Designing a nanobody against a DUF1801 protein

The surface this nanobody covers is a patch of strands and loops, rich in aromatic and positively charged side chains, on a DUF1801 domain-containing protein from a Saprospiraceae bacterium. All structures and binding outcomes here are computed, not measured.

Target sequence: MQHSNFKSVSEFLDYLPEGELAIVNALREIVLESIPDVTERLSYNVPYYYRHRRICFIWPSSIPWGKVEMNGVLLGICEGDLLREDHYFSLADRKKVAARTFFSTSDIDEDLIRYYLVEAVKIDNTFSPIKRKYDT

Starting nanobody: QVQLQESGGGLVQAGGSLRLSCAASGSTDPFDLMGWYRQAPGKQRELVAHSLFDLFTNYADSVKGRFTISRDNAKNTVYLQMNSLKPEDTAVYYCNAIDDRYPNPTNNYWGQGTQVTVSS

Folding the sequences together gives this model.
């Protein structure tokens, strides 16, 4: 984080080793397709996805500071403690973030991820939006 | 209004220990990232340790194995246990909290600092 701040998601993607990049691209496509009106921006040098609040993030092992298992890519759901089902994403010993680490694109269950992201969007709908005075 | 209040600084002999605390007020939700920075006279402020939720923790190389960061989210408080202190640890220690729960730009909060002085 402190040593190398990416200026854009494109710069972040260009940094990644080929294997992690493939996983990130696959997950990113699912996230962008599944969350309506999503804002993608970097936080802690990794992409975070927002609607009313932060919904999820993608953390490859190559980004320092995270303890993601080597060659893995972690998808984290920020309000994961509010999900009704827990067999695919795990809180482990965390209080809020439910996560899963992927090691190849074949590990990705697209339909199941989409299901959980839709559930996360429903949770996000319960938060008040931040609106600007001139927002039209 | 969010405020961060550090405590626990002071004068200690080399080899000693101190425990810093930082209590956050003005927010009922835990901050995503909380941590500790330090600044010695004539030097730039540097990261000591930080914790993202209870997901990741990171330490400066100079403090690994000697310092431990921990959080109590129920009290909205972050701690720094500092063991085996050295004169080069002498600095003002600042608490930092980052709130990026929203799509708007991240809010970054700083405490006023607490002095740690390690005598040889």
């Amino acid at each position: 984080m402190q040593h190398s701040n990416f200026k854009s998601v494109s710069e972040f993607l260009d940094y990644l080793p080929e294997g992690e990049l493939a996983i990130v691209n696959a997950l990113r496509e699912i996230v962008l397709e599944s969350i309506p009106d999503v804002t993608e921006r970097l936080s802690y040098n990794v992409p975070y996805y927002y609607r009313h609040r932060r919904i999820c993030f993608i953390w490859p092992s190559s980004i320092p500071w995270g303890k993601v298992e080597m060659n893995g890519v972690l998808l984290g759901i920020c309000e994961g403690d509010l999900l009704r089902e827990d067999h695919y994403f795990s809180l482990a010993d965390r209080k809020k973030v439910a996560a899963r680490t992927f090691f190849s694109t074949s590990d990705i269950d697209e339909d199941l991820i989409r299901y959980y992201l839709v559930e996360a969007v429903k949770i996000d709908n319960t938060f008040s939006p931040i609106k600007r005075k001139y927002d039209t | 209004q969010v405020q961060l209040q550090e405590s626990g600084g002071g004068l200690v002999q080399a080899g000693g220990s101190l425990r810093l605390s930082c209590a956050a007020s003005g927010s009922t939700d835990p901050f995503d990232l909380m941590g500790w920075y330090r600044q010695a006279p004539g030097k730039q402020r540097e990261l000591v340790a930080h914790s993202l939720f209870d997901l990741f923790t990171n330490y400066a190389d100079s403090v690994k194995g000697r310092f431990t960061i921990s959080r109590d989210n129920a009290k909205n408080t972050v701690y720094l246990q500092m063991n085996s202190l050295k004169p080069e640890d002498t600095a003002v220690y600042y608490c930092n909290a980052i709130d990026d729960r929203y799509p708007n730009p991240t809010n970054n909060y700083w405490g006023q600092g607490t002095q740690v002085t390690v005598s040889s």

Residues are numbered sequentially along each chain, without an antibody numbering scheme. Each trial alters the running best, initially the starting nanobody, and is compared with it.

1. What does Asp54Thr do in the binder's CDR2? It comes out far behind in the prediction. Aspartate rests against target Arg94 and hydrogen-bonds to the backbone of Lys95, whereas the threonine design cannot be placed reliably on the target. A negative charge may matter beside this basic loop.

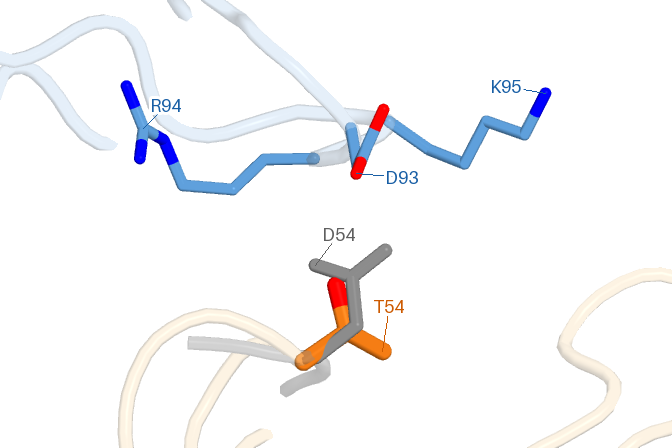
Asp54Thr near target Asp93, Arg94 and Lys95, with the old side chain gray, the new one orange and target residues blue. Each close-up shows one of several predicted models, with close polar atoms joined by dashes; the text counts only contacts that most of the models share.

2. How does Arg101Tyr fare in CDR3? The prediction puts it behind. Arginine sits near the like charge of target Arg53, but it also lies against Arg54, pairing with it backbone to backbone. Tyrosine meets target Ile130 instead, and the binder shifts, losing the contact between its Leu33 and target Tyr44.

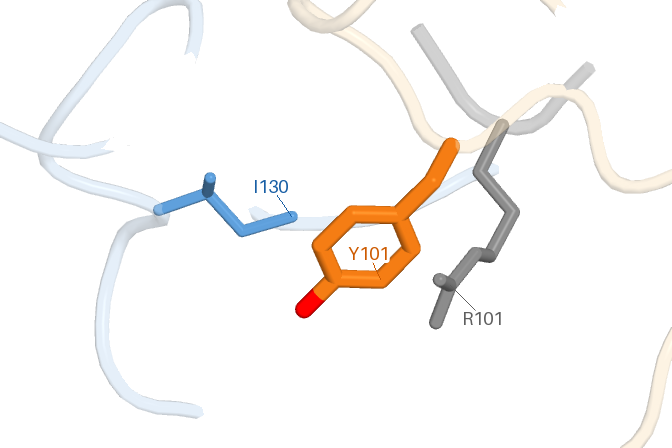
Arg101Tyr near target Ile130, with the old binder overlaid on the new pose.

3. And Arg101Ile, at the same position? It too comes out behind in the prediction. Isoleucine likewise trades target Arg54 for Ile130 as the binder moves. Together these trials suggest that holding the loop against Arg54 is worth more than relieving the charge repulsion.

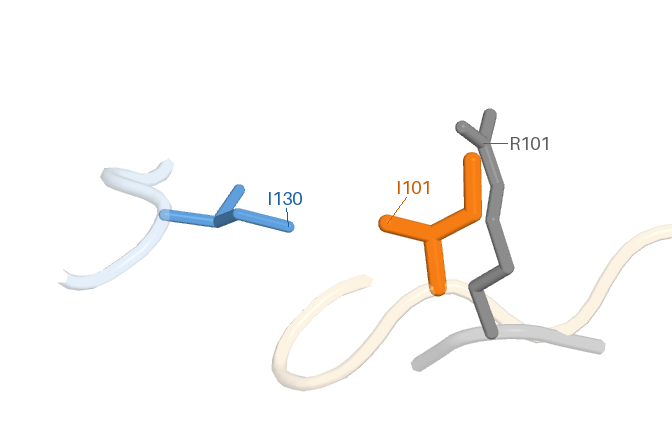
Arg101Ile near target Ile130, with the old binder superimposed on the new pose.

4. What comes of Pro105Tyr, further along CDR3? This design comes out ahead in the prediction and becomes the running best. Proline has no lasting contact with the target, and tyrosine only grazes target Arg41 and Tyr134. Such light contact explains little; removing proline's backbone constraint may let the loop settle better.

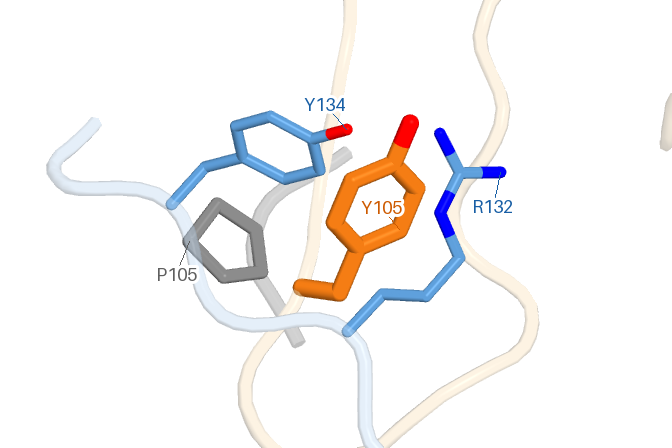
Pro105Tyr with target Arg132 and Tyr134.

5. What is the effect of Phe56Tyr in CDR2? It falls behind in the prediction. Both rings lie against target Trp59, Trp65 and Gly66, and tyrosine also reaches Lys67, while binder Asp100 loses its packing against target Tyr44. The added hydroxyl may be poorly accommodated in this largely nonpolar spot.

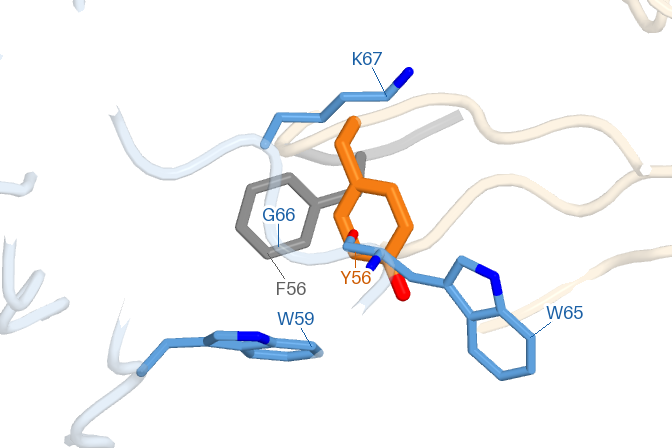
Phe56Tyr with target Trp59, Trp65, Gly66 and Lys67.

6. Where does Asp54Asn leave the design? Far behind in the prediction. Asparagine keeps neither of aspartate's contacts with target Arg94 and Lys95, and neighboring binder Leu55 comes away from target Phe57. Since asparagine has nearly the same shape, this result and the threonine trial point to the negative charge as the likely requirement.

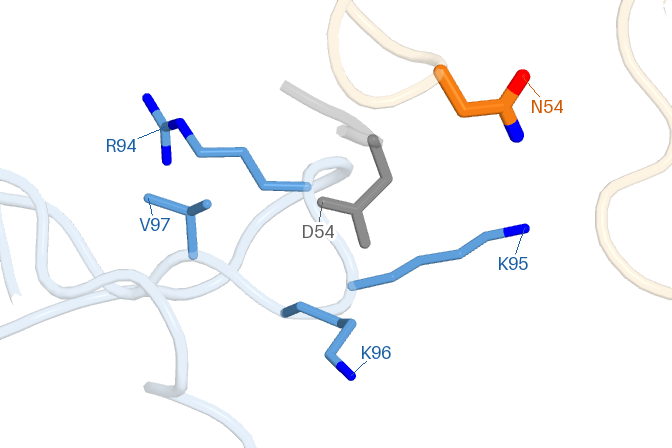
Asp54Asn beside target Arg94, Lys95, Lys96 and Val97.

7. What about Tyr105Asn in CDR3? The two designs come out about level in the prediction, and tyrosine stays. Asparagine still brushes target Arg41 but no longer Tyr134. The ring thus seems dispensable, which fits the idea that the earlier gain came from removing proline.

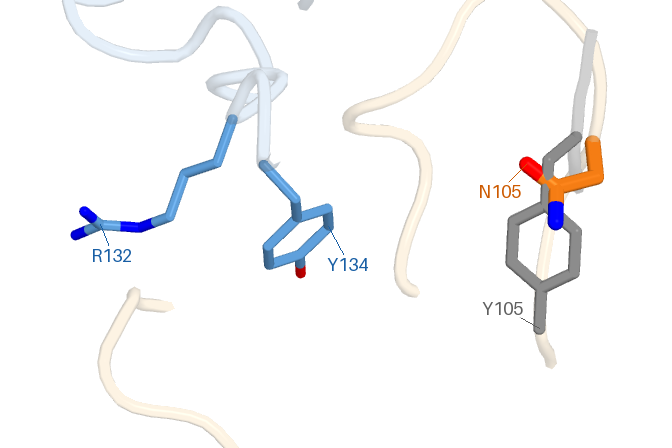
Tyr105Asn with target Arg132 and Tyr134.

8. How does His50Arg compare at the start of CDR2? The prediction is essentially unchanged, so the running best keeps histidine. Either side chain lies against target Trp65, plausibly because both offer a flat group to its ring.

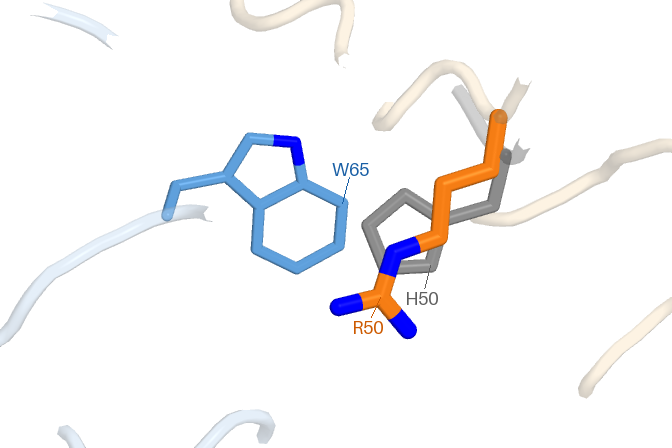
His50Arg beside target Trp65.

9. What happens with Asp32Arg in CDR1 and Thr106Met in CDR3 together? The pair comes out far behind in the prediction. Binder Asp32 forms a salt bridge with target Arg54; arginine gives that up, hydrogen-bonding to target Ser43 and resting on Tyr44 and Tyr48. Methionine skims target Ser43, where threonine has no stable contact. Reversing a charge beside Arg54 is a plausible cost, but neither substitution is tested alone.

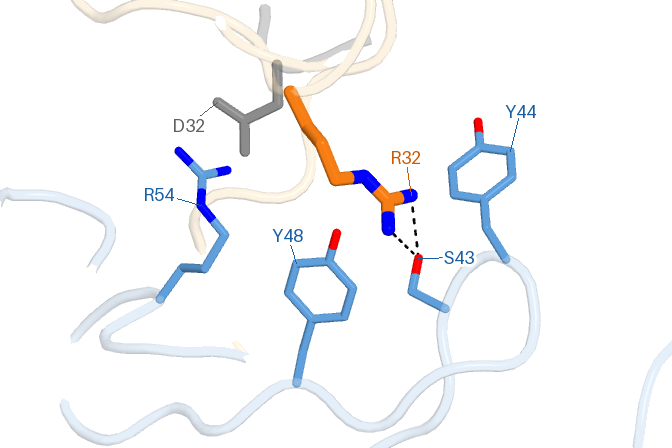
Asp32Arg with target Ser43, Tyr44, Tyr48 and Arg54.

10. What does Leu52Phe bring to CDR2? It comes out ahead in the prediction and is carried forward. Leucine touches target Tyr44 and Trp59, while phenylalanine adds Tyr48, Phe57 and Trp65, so the larger ring probably fills this aromatic pocket better. Binder Asp29 also gains a salt bridge with target Arg54, though it nears the like charge of Glu79.

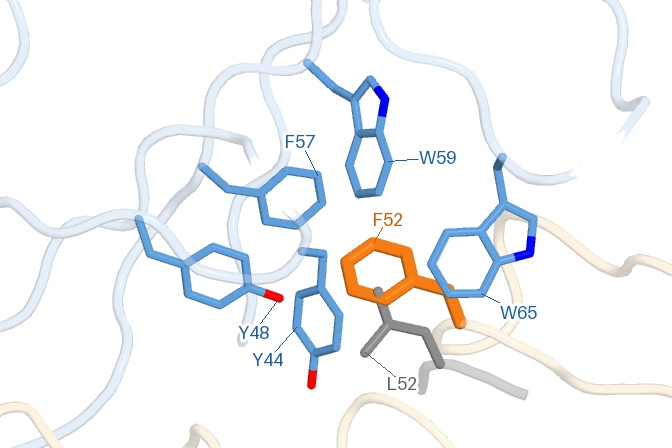
Leu52Phe among target Tyr44, Tyr48, Phe57, Trp59 and Trp65.

11. How does Asn107Pro do, late in CDR3? It finishes roughly even in the prediction and is not kept. Neither residue makes lasting contact with the target, and the gains and losses elsewhere in the interface appear to cancel.

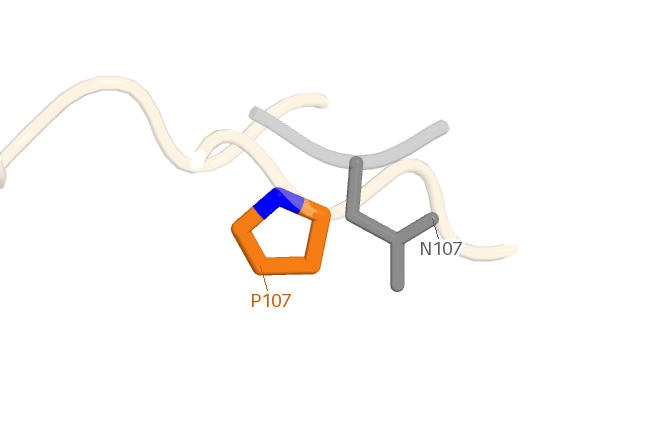
Asn107Pro, with no target residue close enough to draw.

12. What follows from combining Leu55Phe in CDR2 with Tyr102Thr in CDR3? The design lands far behind in the prediction. At binder position 55, phenylalanine keeps target Leu74 and Arg94 but trades Phe57 for Val97 and Ala99. At 102, threonine retains the backbone hydrogen bond to target Arg41 but loses tyrosine's packing against Arg53. Either substitution, or both, could be responsible.

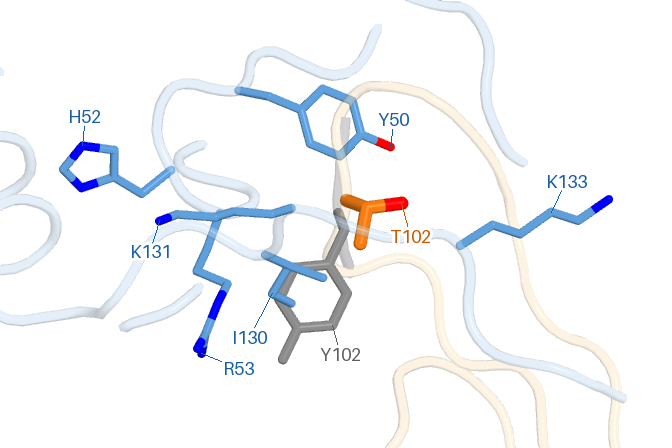
Tyr102Thr with target Tyr50, His52, Arg53, Ile130, Lys131 and Lys133.

13. How does Asp100Gly turn out in CDR3? In the prediction it comes out behind. Aspartate forms a salt bridge with target Arg41, rests on Ser43 and Tyr44, and hydrogen-bonds to Tyr44 and, through its backbone, Tyr50. Glycine makes only faint contact with target Tyr44, Tyr50 and Arg54, probably leaving a gap and a looser loop.

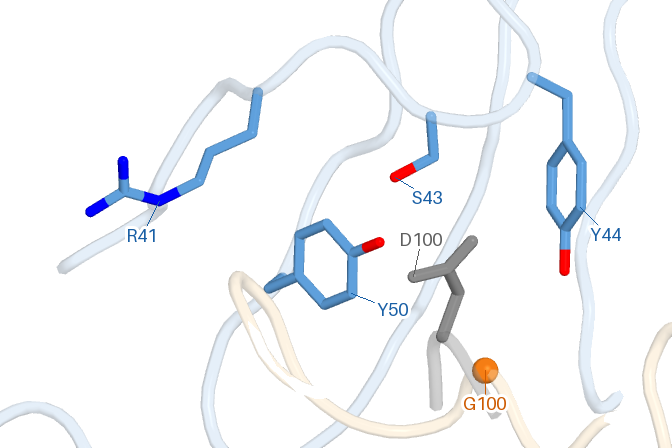
Asp100Gly with target Arg41, Ser43, Tyr44 and Tyr50.

14. What do Ile98Lys and Asp100Val do together in CDR3? They come out ahead in the prediction, and both join the running best. Lysine rests on target Tyr44, as isoleucine does. Valine gives up aspartate's salt bridge and its hydrogen bond to Tyr44, but packs against target Ser43, Tyr44 and Tyr48 and keeps the backbone bond to Tyr50. Alongside the glycine result, this suggests that filling the space matters more than charge, though the credit cannot be divided between the substitutions.

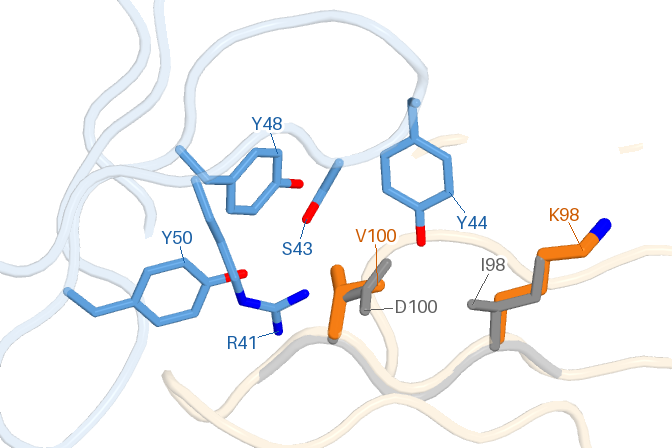
Asp100Val and Ile98Lys with target Arg41, Ser43, Tyr44, Tyr48 and Tyr50.

15. What is the result of Lys98Asn with Pro103Leu, both in CDR3? The prediction places the pair far behind. Asparagine hydrogen-bonds to target Tyr44 instead of packing on it. Leucine keeps proline's contacts with target Thr39 and Tyr50, but its backbone bond to Arg41 gives way to packing. In CDR1, Asp29 and Pro30 also lose their bonds to target Arg54. Proline may hold CDR3 in shape, but its role is not isolated.

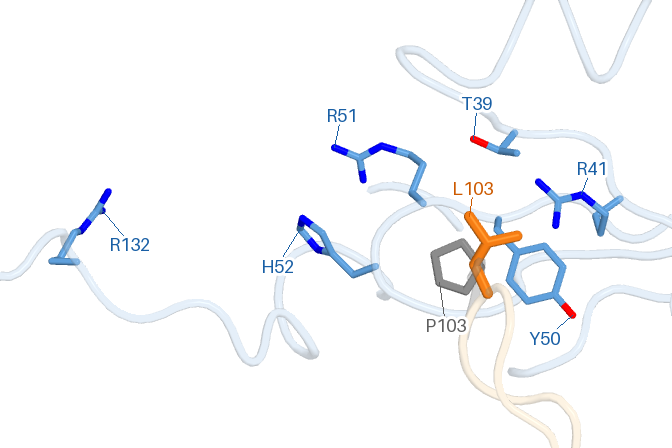
Pro103Leu with target Thr39, Arg41, Tyr50, Arg51, His52 and Arg132.

The best design overall is that of trial 14, carrying Leu52Phe, Ile98Lys, Asp100Val and Pro105Tyr. It comes out far ahead of the starting nanobody in the prediction, with a confidently modelled interface.

Final nanobody: QVQLQESGGGLVQAGGSLRLSCAASGSTDPFDLMGWYRQAPGKQRELVAHSFFDLFTNYADSVKGRFTISRDNAKNTVYLQMNSLKPEDTAVYYCNAKDVRYPNYTNNYWGQGTQVTVSS

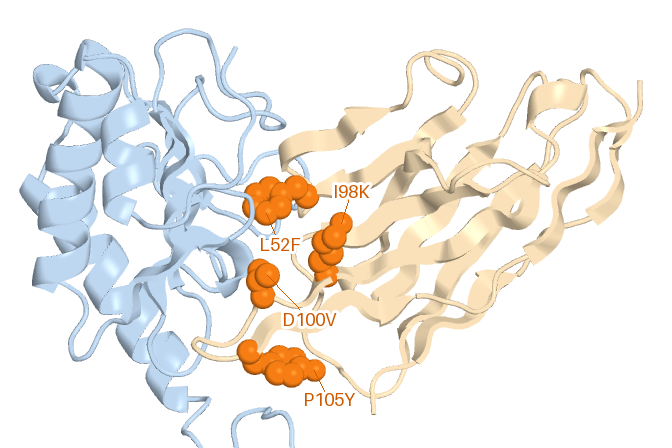
The final complex, with the target pale blue, the binder pale orange and side chains that differ from the start as orange spheres.

What does this target want from a binder? The predictions favor nonpolar rings against its aromatic patch: binder Phe52 among target Tyr44, Tyr48, Phe57, Trp59 and Trp65, and binder Phe56 against the two tryptophans, with binder Leu33, Phe53 and Leu55 packing nearby. Around its basic residues they favor acids, most clearly binder Asp54 beside target Lys95, with binder Asp29 and Asp32 also forming salt bridges to target Arg54.

In CDR3 they favor a side chain that fills position 100, such as valine accompanied by Lys98, and Arg101 lying along target Arg54. Binder Tyr102 and Pro103 hold target Arg41 through their backbones. Position 105 does better with tyrosine or asparagine than with proline, while 50 and 107 tolerate the alternatives tried.

The predictions argue against removing the charge at binder position 54, adding a hydroxyl at 56, placing glycine at 100, or putting tyrosine or isoleucine at 101. Asp32Arg, Thr106Met, Leu55Phe, Tyr102Thr, Lys98Asn and Pro103Leu also warrant caution, although each is tested only as part of a pair.